A methionine near the C terminus of thioredoxin domain-containing protein 17 sat on a helix at the site addressed by this nanobody, with acidic residues and a short strand nearby. All structures and binding effects described here were computed, and none was measured.

Target: MASCEEVSVSGYAEFTSAVRRLQGREIFALFSGSKDAGGESWCPDCVAAEPVVRSALNTLPEGAVFIYCQVGDRAYWKNKDNEFRKQLQLTAVPTLLKYGSPQKLVEEECLKPELVSMLFSED

Starting nanobody: EVQLVESGGGVVQPGGSLRLSCVASRIVFSLIFFAWYRQTPGNQRDWLATITGRSRQFYADSVKGRFTVSRDNAKNTVYLQMNSLRPEDTALYYCRDNGFSYWGQGTLVTVSS

The predicted pose of the binder on its target:
Amino acid sequence: MASCEEVSVSGYAEFTSAVRRLQGREIFALFSGSKDAGGESWCPDCVAAEPVVRSALNTLPEGAVFIYCQVGDRAYWKNKDNEFRKQLQLTAVPTLLKYGSPQKLVEEECLKPELVSMLFSED
Amino acid sequence: EVQLVESGGGVVQPGGSLRLSCVASRIVFSLIFFAWYRQTPGNQRDWLATITGRSRQFYADSVKGRFTVSRDNAKNTVYLQMNSLRPEDTALYYCRDNGFSYWGQGTLVTVSS
């Protein structure tokens, strides 16, 4: 019965709207290359990271919100001027972070369950 | 601008030990996680270890039990103690800050007879 609140968004505008709506909550976000019509992300590390991150969601603090954010297709992501790179200073997908904190896990770090759980439990 | 400088690499025989250092500047060191990576030619960097601001330590299976990550906040320095070195540990070793994603230039470790 107990489950974390999850919000799925696609693109930077939806992400910022979700964060604004959730102001005051602890927000954790996974940024992932967008899934195509077949349901699979163009980003292999993102495909591998998603189940690892989802299996750790039960370690989130009480009342936290998990945002799953599809950043866009590969062409959008490769554009170095995209909003995620400029505004959130993301350098890679996947990226897992606590919104408002400088700490990020990137790429293969998102595949390590112990690191994901560490980020969610906050030292 | 954050600056990370690794040192302590060198040539060592199998079974030997080395201690790598990573000195960070222009950062609130005590709040930042740091990680060690290594890279062999033609391959992506491999994650080895992470140390949190409260000095919790996490390791890749390939180095667990042989490598120890530590930090000295007074010296803004992260260390990697490498014991029981093997030829496959030969690589360029990097430290990375997990806050701003800066990398050092790396320090070379060669393990050979």

Numbering runs sequentially along each chain, with no antibody scheme. Initially, the nanobody's CDR1 and CDR3 hydrogen-bonded to target strand residues Gln103 and Lys104. Its CDR2 covered that methionine, Met118, and nearby Leu115, while its Tyr37, Arg96 and Asn98 converged on target Glu109. Each mutant was built on the best design so far, called the template, and compared with it.

Predicted binding by the R96H/G99D mutant trailed far behind that of the template. No reliable pose emerged. In CDR3, Arg96 had formed a salt bridge with target Glu109, and Gly99 a backbone hydrogen bond to target Lys104. A shorter, mostly neutral histidine would probably replace that salt bridge poorly, though the changes were not separated.

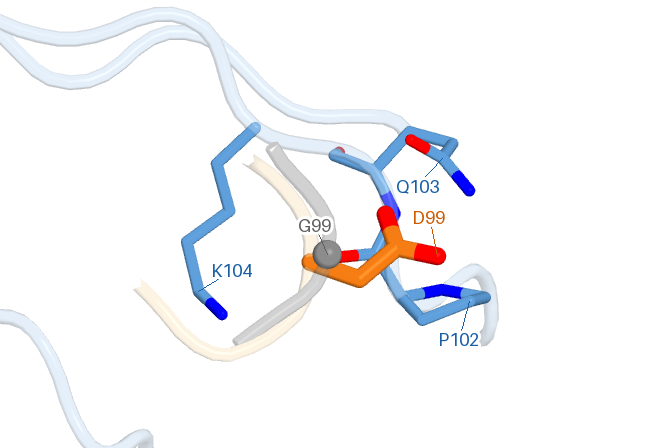
G99D laid onto the earlier design's pose near target Pro102, Gln103 and Lys104, with the old side chain gray, the new one orange and target residues blue. Only one of the repeated predictions is pictured each time, with dashes for its possible hydrogen bonds; the text follows the consensus of the predictions, so the two can differ.

With F58Y, the nanobody was predicted to bind better. Phe58 in CDR2 had rested against target Glu114, Leu115 and Met118. Tyrosine kept the Met118 contact and added a hydrogen bond to target Glu122, plausibly because a hydroxyl-tipped ring suits the border between nonpolar and acidic surface. The nanobody's Asp46 also ceased to sit near the like-charged target Glu108. This mutant became the template.

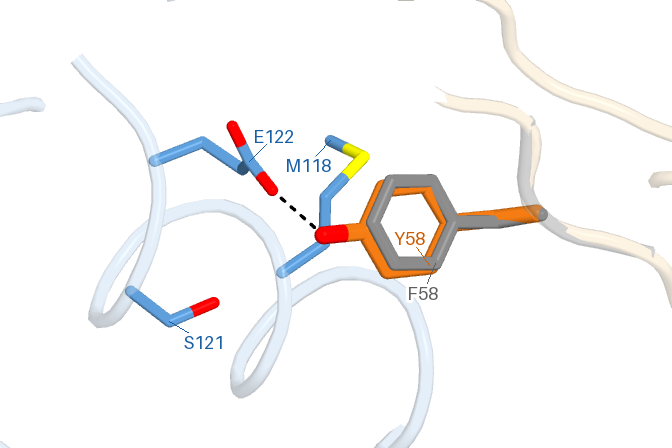
F58Y near target Met118, Ser121 and Glu122, with the old binder laid onto the new pose.

The effect of I32V with G99S was to weaken predicted binding greatly. Ile32 in CDR1 had lain against target Pro102, and Gly99 had bonded to the strand. No dependable pose was found, leaving the cause open between a shortened side chain and the loss of a flexible glycine.

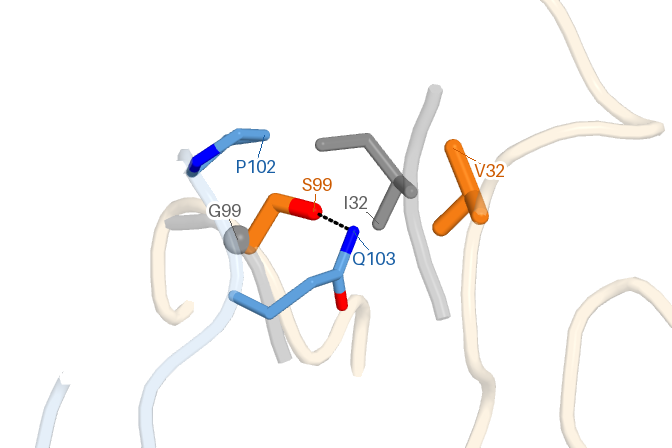
G99S and I32V with target Pro102 and Gln103.

For the R54H/R56K mutant, modelled binding strength fell sharply. These CDR2 arginines had formed salt bridges with target Asp123 and Glu122, respectively, whereas their replacements only grazed them. Arginine's reach and broad charged group probably suited this acidic tail better.

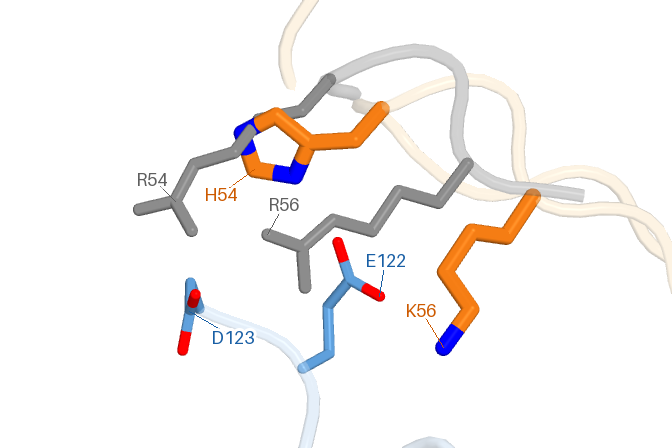
R56K and R54H with target Glu122 and Asp123.

The I32M/T50F mutant was computed to bind far less strongly than the template. Met32 still touched target Pro102. In CDR2, Thr50 had contacted target Met118, and phenylalanine reached Leu105, Glu109 and Leu115 as well. However, the nanobody lost hydrogen bonds from Phe33 to target Gln103 and from Tyr58 to target Glu122, suggesting that the bulky ring displaced its neighbors.

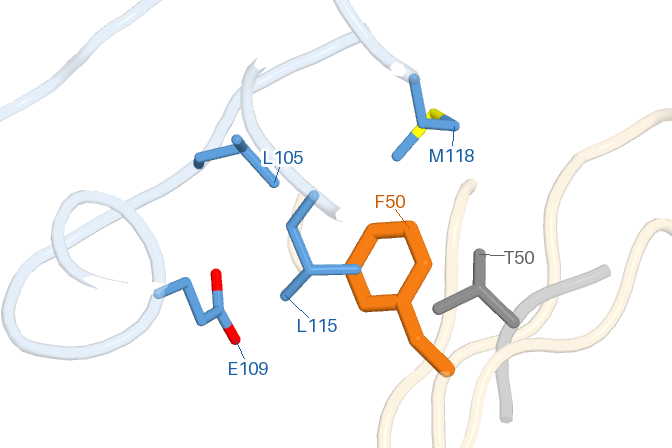
T50F with target Leu105, Glu109, Leu115 and Met118.

I32Y and R56K together sent predicted binding far below the template's. They replaced the nanobody's contact with target Pro102 and its salt-bridging arginine at target Glu122. Without a credible pose, neither change could be singled out, although R56K had now featured in two large losses.

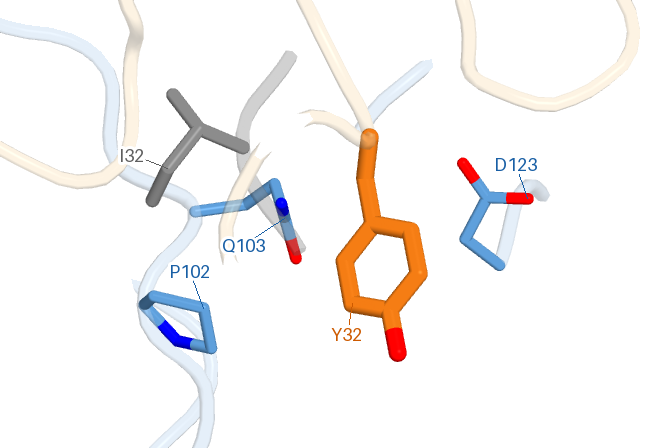
I32Y with target Pro102, Gln103 and Asp123.

Predicted binding by the L31T/G99K mutant fell short of the template's. Both positions kept their backbone hydrogen bonds, to target Gln103 and Lys104 respectively. Lys99 took over the contact with target Pro102 from Ile32, while the nanobody's Asn98 lost a bond to the Lys104 backbone, which may have loosened the hold on the strand.

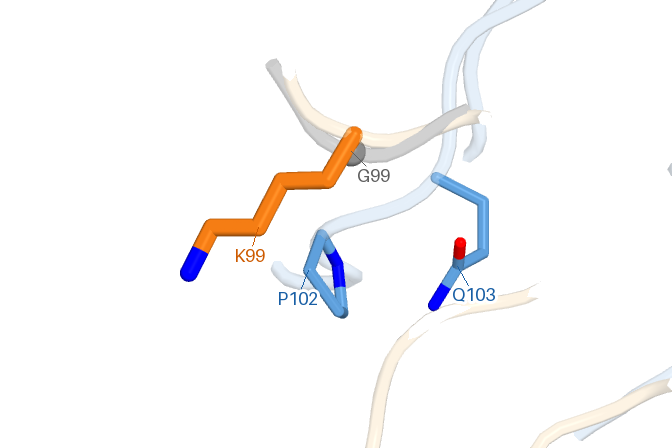
G99K with target Pro102 and Gln103.

With T50S and G99K, the nanobody was expected to bind about equally well, and the template stayed. Ser50 touched target Met118 as threonine had. Lys99 again reached target Pro102 in place of Ile32, and Tyr58 left target Glu122. Glycine was thus not indispensable at position 99, and the previous loss may have owed something to L31T.

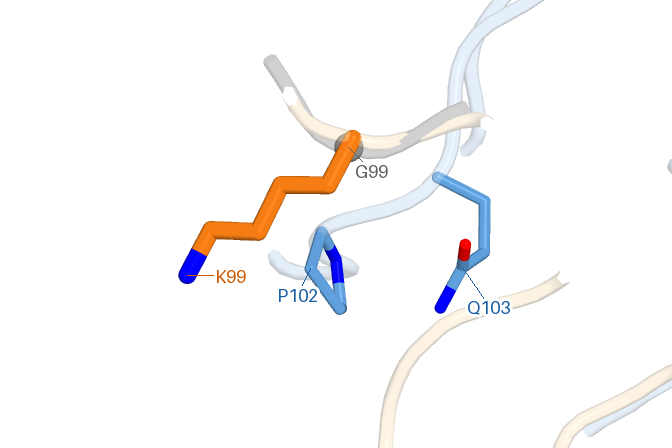
G99K beside target Pro102 and Gln103.

Combining I32V with Y58H weakened predicted binding. Val32 lost target Pro102 and merely brushed Gln103. His58 stayed on target Met118 but gave up tyrosine's packing and hydrogen bond at Glu122. Both smaller side chains seemingly lacked the reach of the originals.

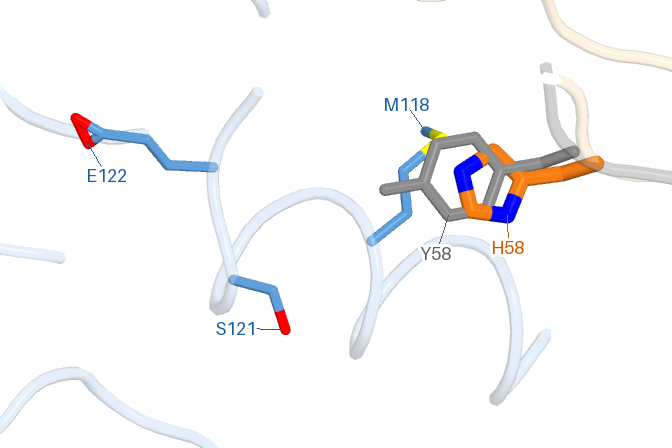
Y58H with target Met118, Ser121 and Glu122.

For the R54K/S101D mutant, computed binding strength dropped. Ser101 in CDR3 had only skimmed target Thr91, Lys104 and Val106, and aspartate gained a hydrogen bond to Thr91. Lys54, however, lost the arginine's salt bridge with target Asp123, which may have outweighed the new bond.

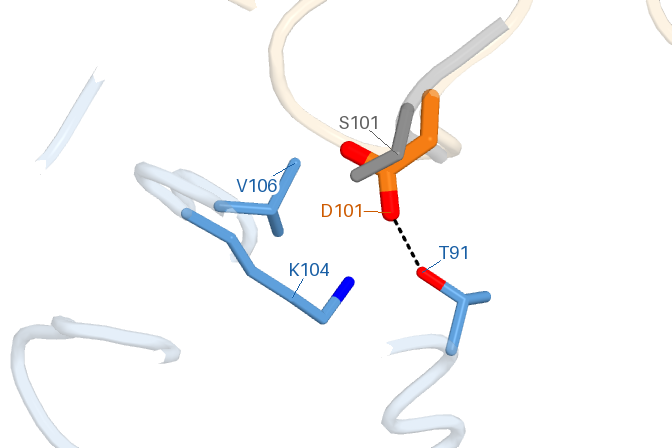
S101D with target Thr91, Lys104 and Val106.

The L31K/S101D mutant was predicted to bind less strongly than the template. Asp101 again bonded to target Thr91, while Lys31 lost leucine's backbone hydrogen bond to target Gln103. That loss could explain the result, but so could a cost shared by both S101D mutants, such as placing a charge beside the target's nonpolar Val106.

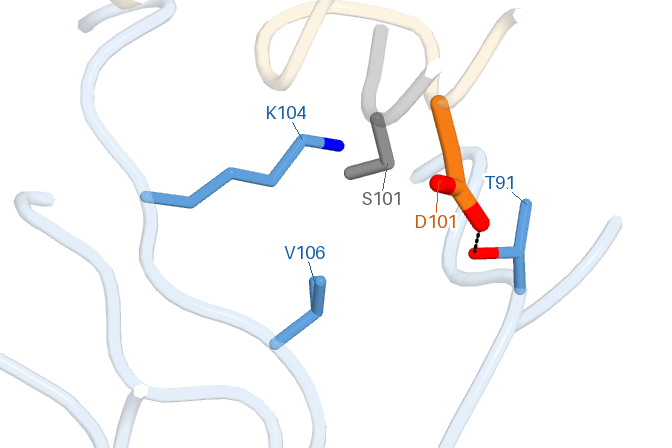
S101D beside target Thr91, Lys104 and Val106.

L31T with N98K brought modelled binding down. Thr31 kept the backbone bond to target Gln103. Lys98 preserved asparagine's bonds to the target Lys104 backbone and turned its hydrogen bond with Glu109 into a salt bridge. These contacts did not explain the decline.

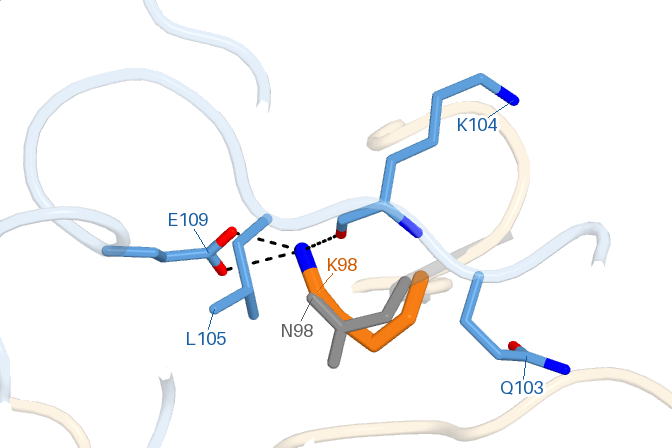
N98K with target Gln103, Lys104, Leu105 and Glu109.

Predicted binding by the F33I mutant lagged far behind the template's. Phe33 in CDR1 had spanned target Gln103, Met118 and Glu122, with a backbone hydrogen bond to Gln103. Isoleucine yielded no trustworthy pose, suggesting that this template relied on the ring to bridge strand and helix.

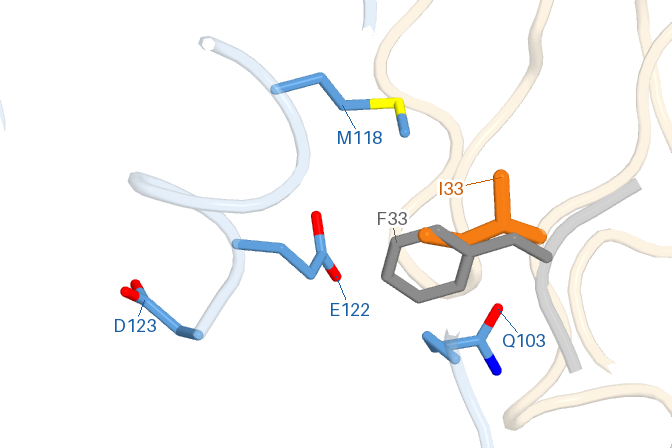
F33I with target Gln103, Met118, Glu122 and Asp123.

With F33I and R56N, the nanobody was expected to bind far worse. Besides the ring, this removed the charge that had paired with target Glu122, and the pose was again unresolved. Since F33I alone had produced a large loss, little could be learned about Asn56.

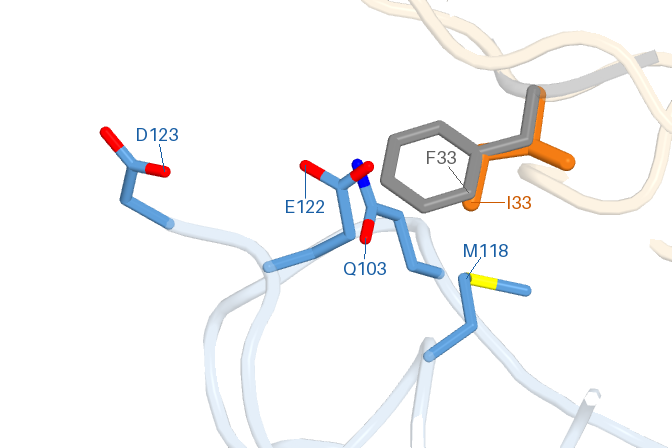
F33I beside target Gln103, Met118, Glu122 and Asp123.

The effect of L31I with N98A was to weaken predicted binding severely. Ile31 kept its backbone bond to target Gln103. Ala98 retained the main-chain pairing with target Lys104 but lost asparagine's other bonds, to that backbone and to Glu109, probably for want of a polar side chain. The nanobody's Asp46 also returned close to the like-charged target Glu108.

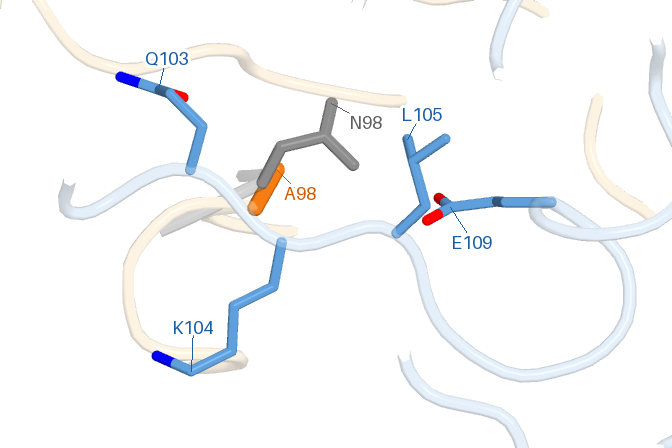
N98A with target Gln103, Lys104, Leu105 and Glu109.

For the G53P mutant, computed binding strength shrank greatly. Gly53 in CDR2 had made no consistent target contact, and proline hardly reached target Gln103. The contacts offered no explanation, though proline may have restricted this template's loop unfavorably.

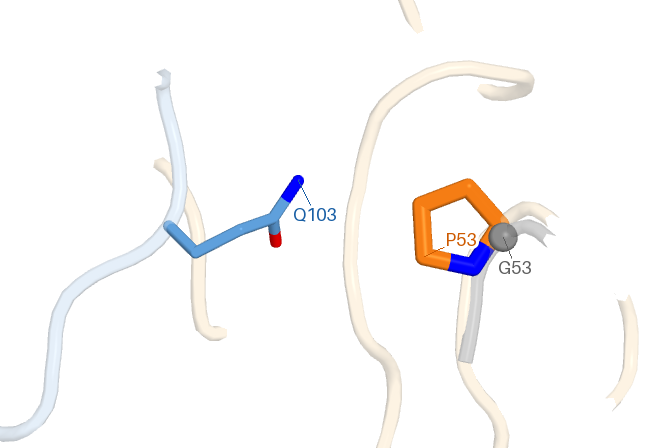
G53P with target Gln103.

The R96E/G99N mutant was predicted to bind far less strongly than the template. No convincing pose formed. Glutamate replaced the salt-bridge partner of target Glu109 with a like charge, a probable source of repulsion, although the change at Gly99, beside target Lys104, may have contributed.

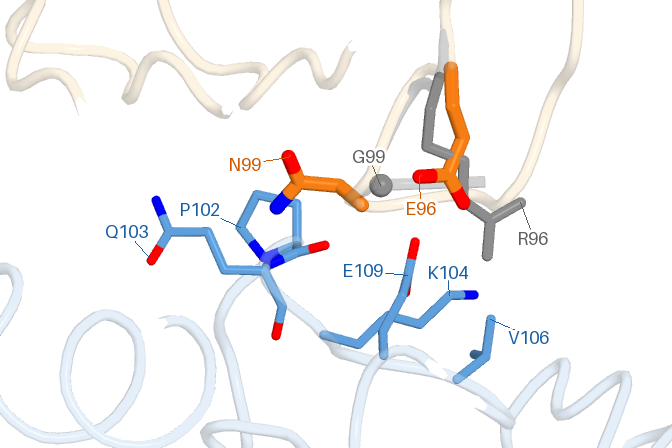
G99N and R96E with target Pro102, Gln103, Lys104, Val106 and Glu109.

T52S and S101I together raised predicted binding above the template's. Thr52 in CDR2 had leaned on target Glu122, whereas serine hydrogen-bonded to it and touched Met118. Ile101 settled against target Val106, a nonpolar match that serine could not offer. The nanobody's Arg54 gained a backbone bond to Glu122, while Tyr58 lost its hydrogen bond there. Both changes entered the template, with their shares of the gain unresolved.

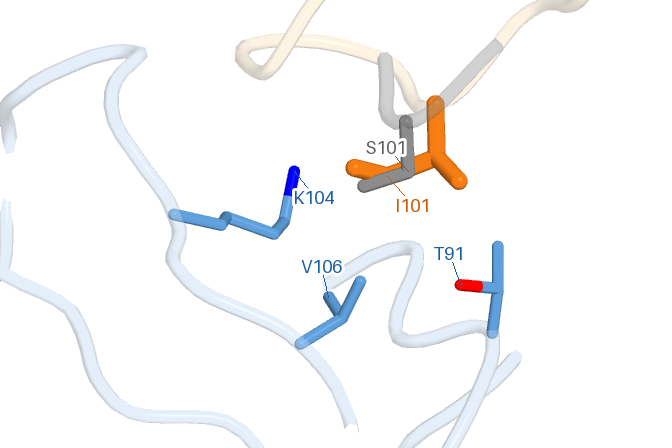
S101I with target Thr91, Lys104 and Val106.

Predicted binding by the F33I/G53P mutant surpassed that of the new template, and both changes were kept. Ile33 contacted target Gln103 and Met118 but lost phenylalanine's backbone bond and its Glu122 contact. Pro53 gave up a backbone bond that glycine had made to Glu122 in this template. The nanobody's Leu31 and Asn98 also lost backbone bonds to the strand, while Ile101 gained contact with target Lys104. These contacts did not readily explain the gain. Each change alone had been very costly earlier, so their effect apparently depended on each other, on Ser52 and Ile101, or on both.

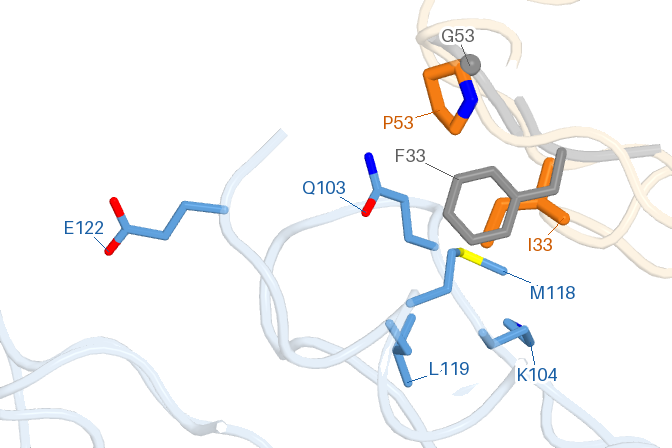
F33I and G53P with target Gln103, Lys104, Met118, Leu119 and Glu122.

The best design overall carried F33I, T52S, G53P, F58Y and S101I. It was predicted to bind far better than the starting nanobody, with a confidently modelled interface.

Final nanobody: EVQLVESGGGVVQPGGSLRLSCVASRIVFSLIIFAWYRQTPGNQRDWLATISPRSRQYYADSVKGRFTVSRDNAKNTVYLQMNSLRPEDTALYYCRDNGFIYWGQGTLVTVSS

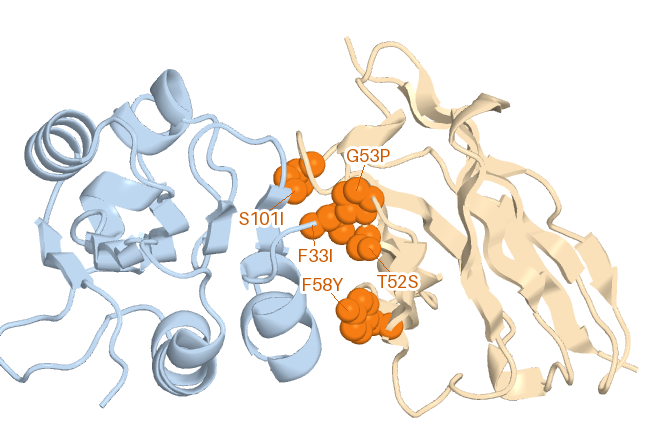
The whole final complex, with the target pale blue, the binder pale orange and side chains that differ from the start shown as orange spheres.

Overall, the predictions favored polar partners for target Glu109, supplied by the nanobody's Tyr37, Arg96 and Asn98, with Asn98 and Gly99 also bonding to target Lys104. They favored covering target Leu115 and Met118 with aromatic Trp47 and Tyr58 and small side chains at positions 50 and 52. Isoleucines at 32, 33 and 101 suited target Pro102, Met118 and Val106, respectively, and arginines at 54 and 56 fared better than their replacements near the acidic tail.

The predictions argued against removing or reversing the charge at nanobody position 96, alanine at 98, bulk at 50 and aspartate at 101, though each was tested only alongside another change. Extra contacts did not guarantee better predicted binding, and Ile33 and Pro53 were favored only together, in a design already carrying Ser52 and Ile101.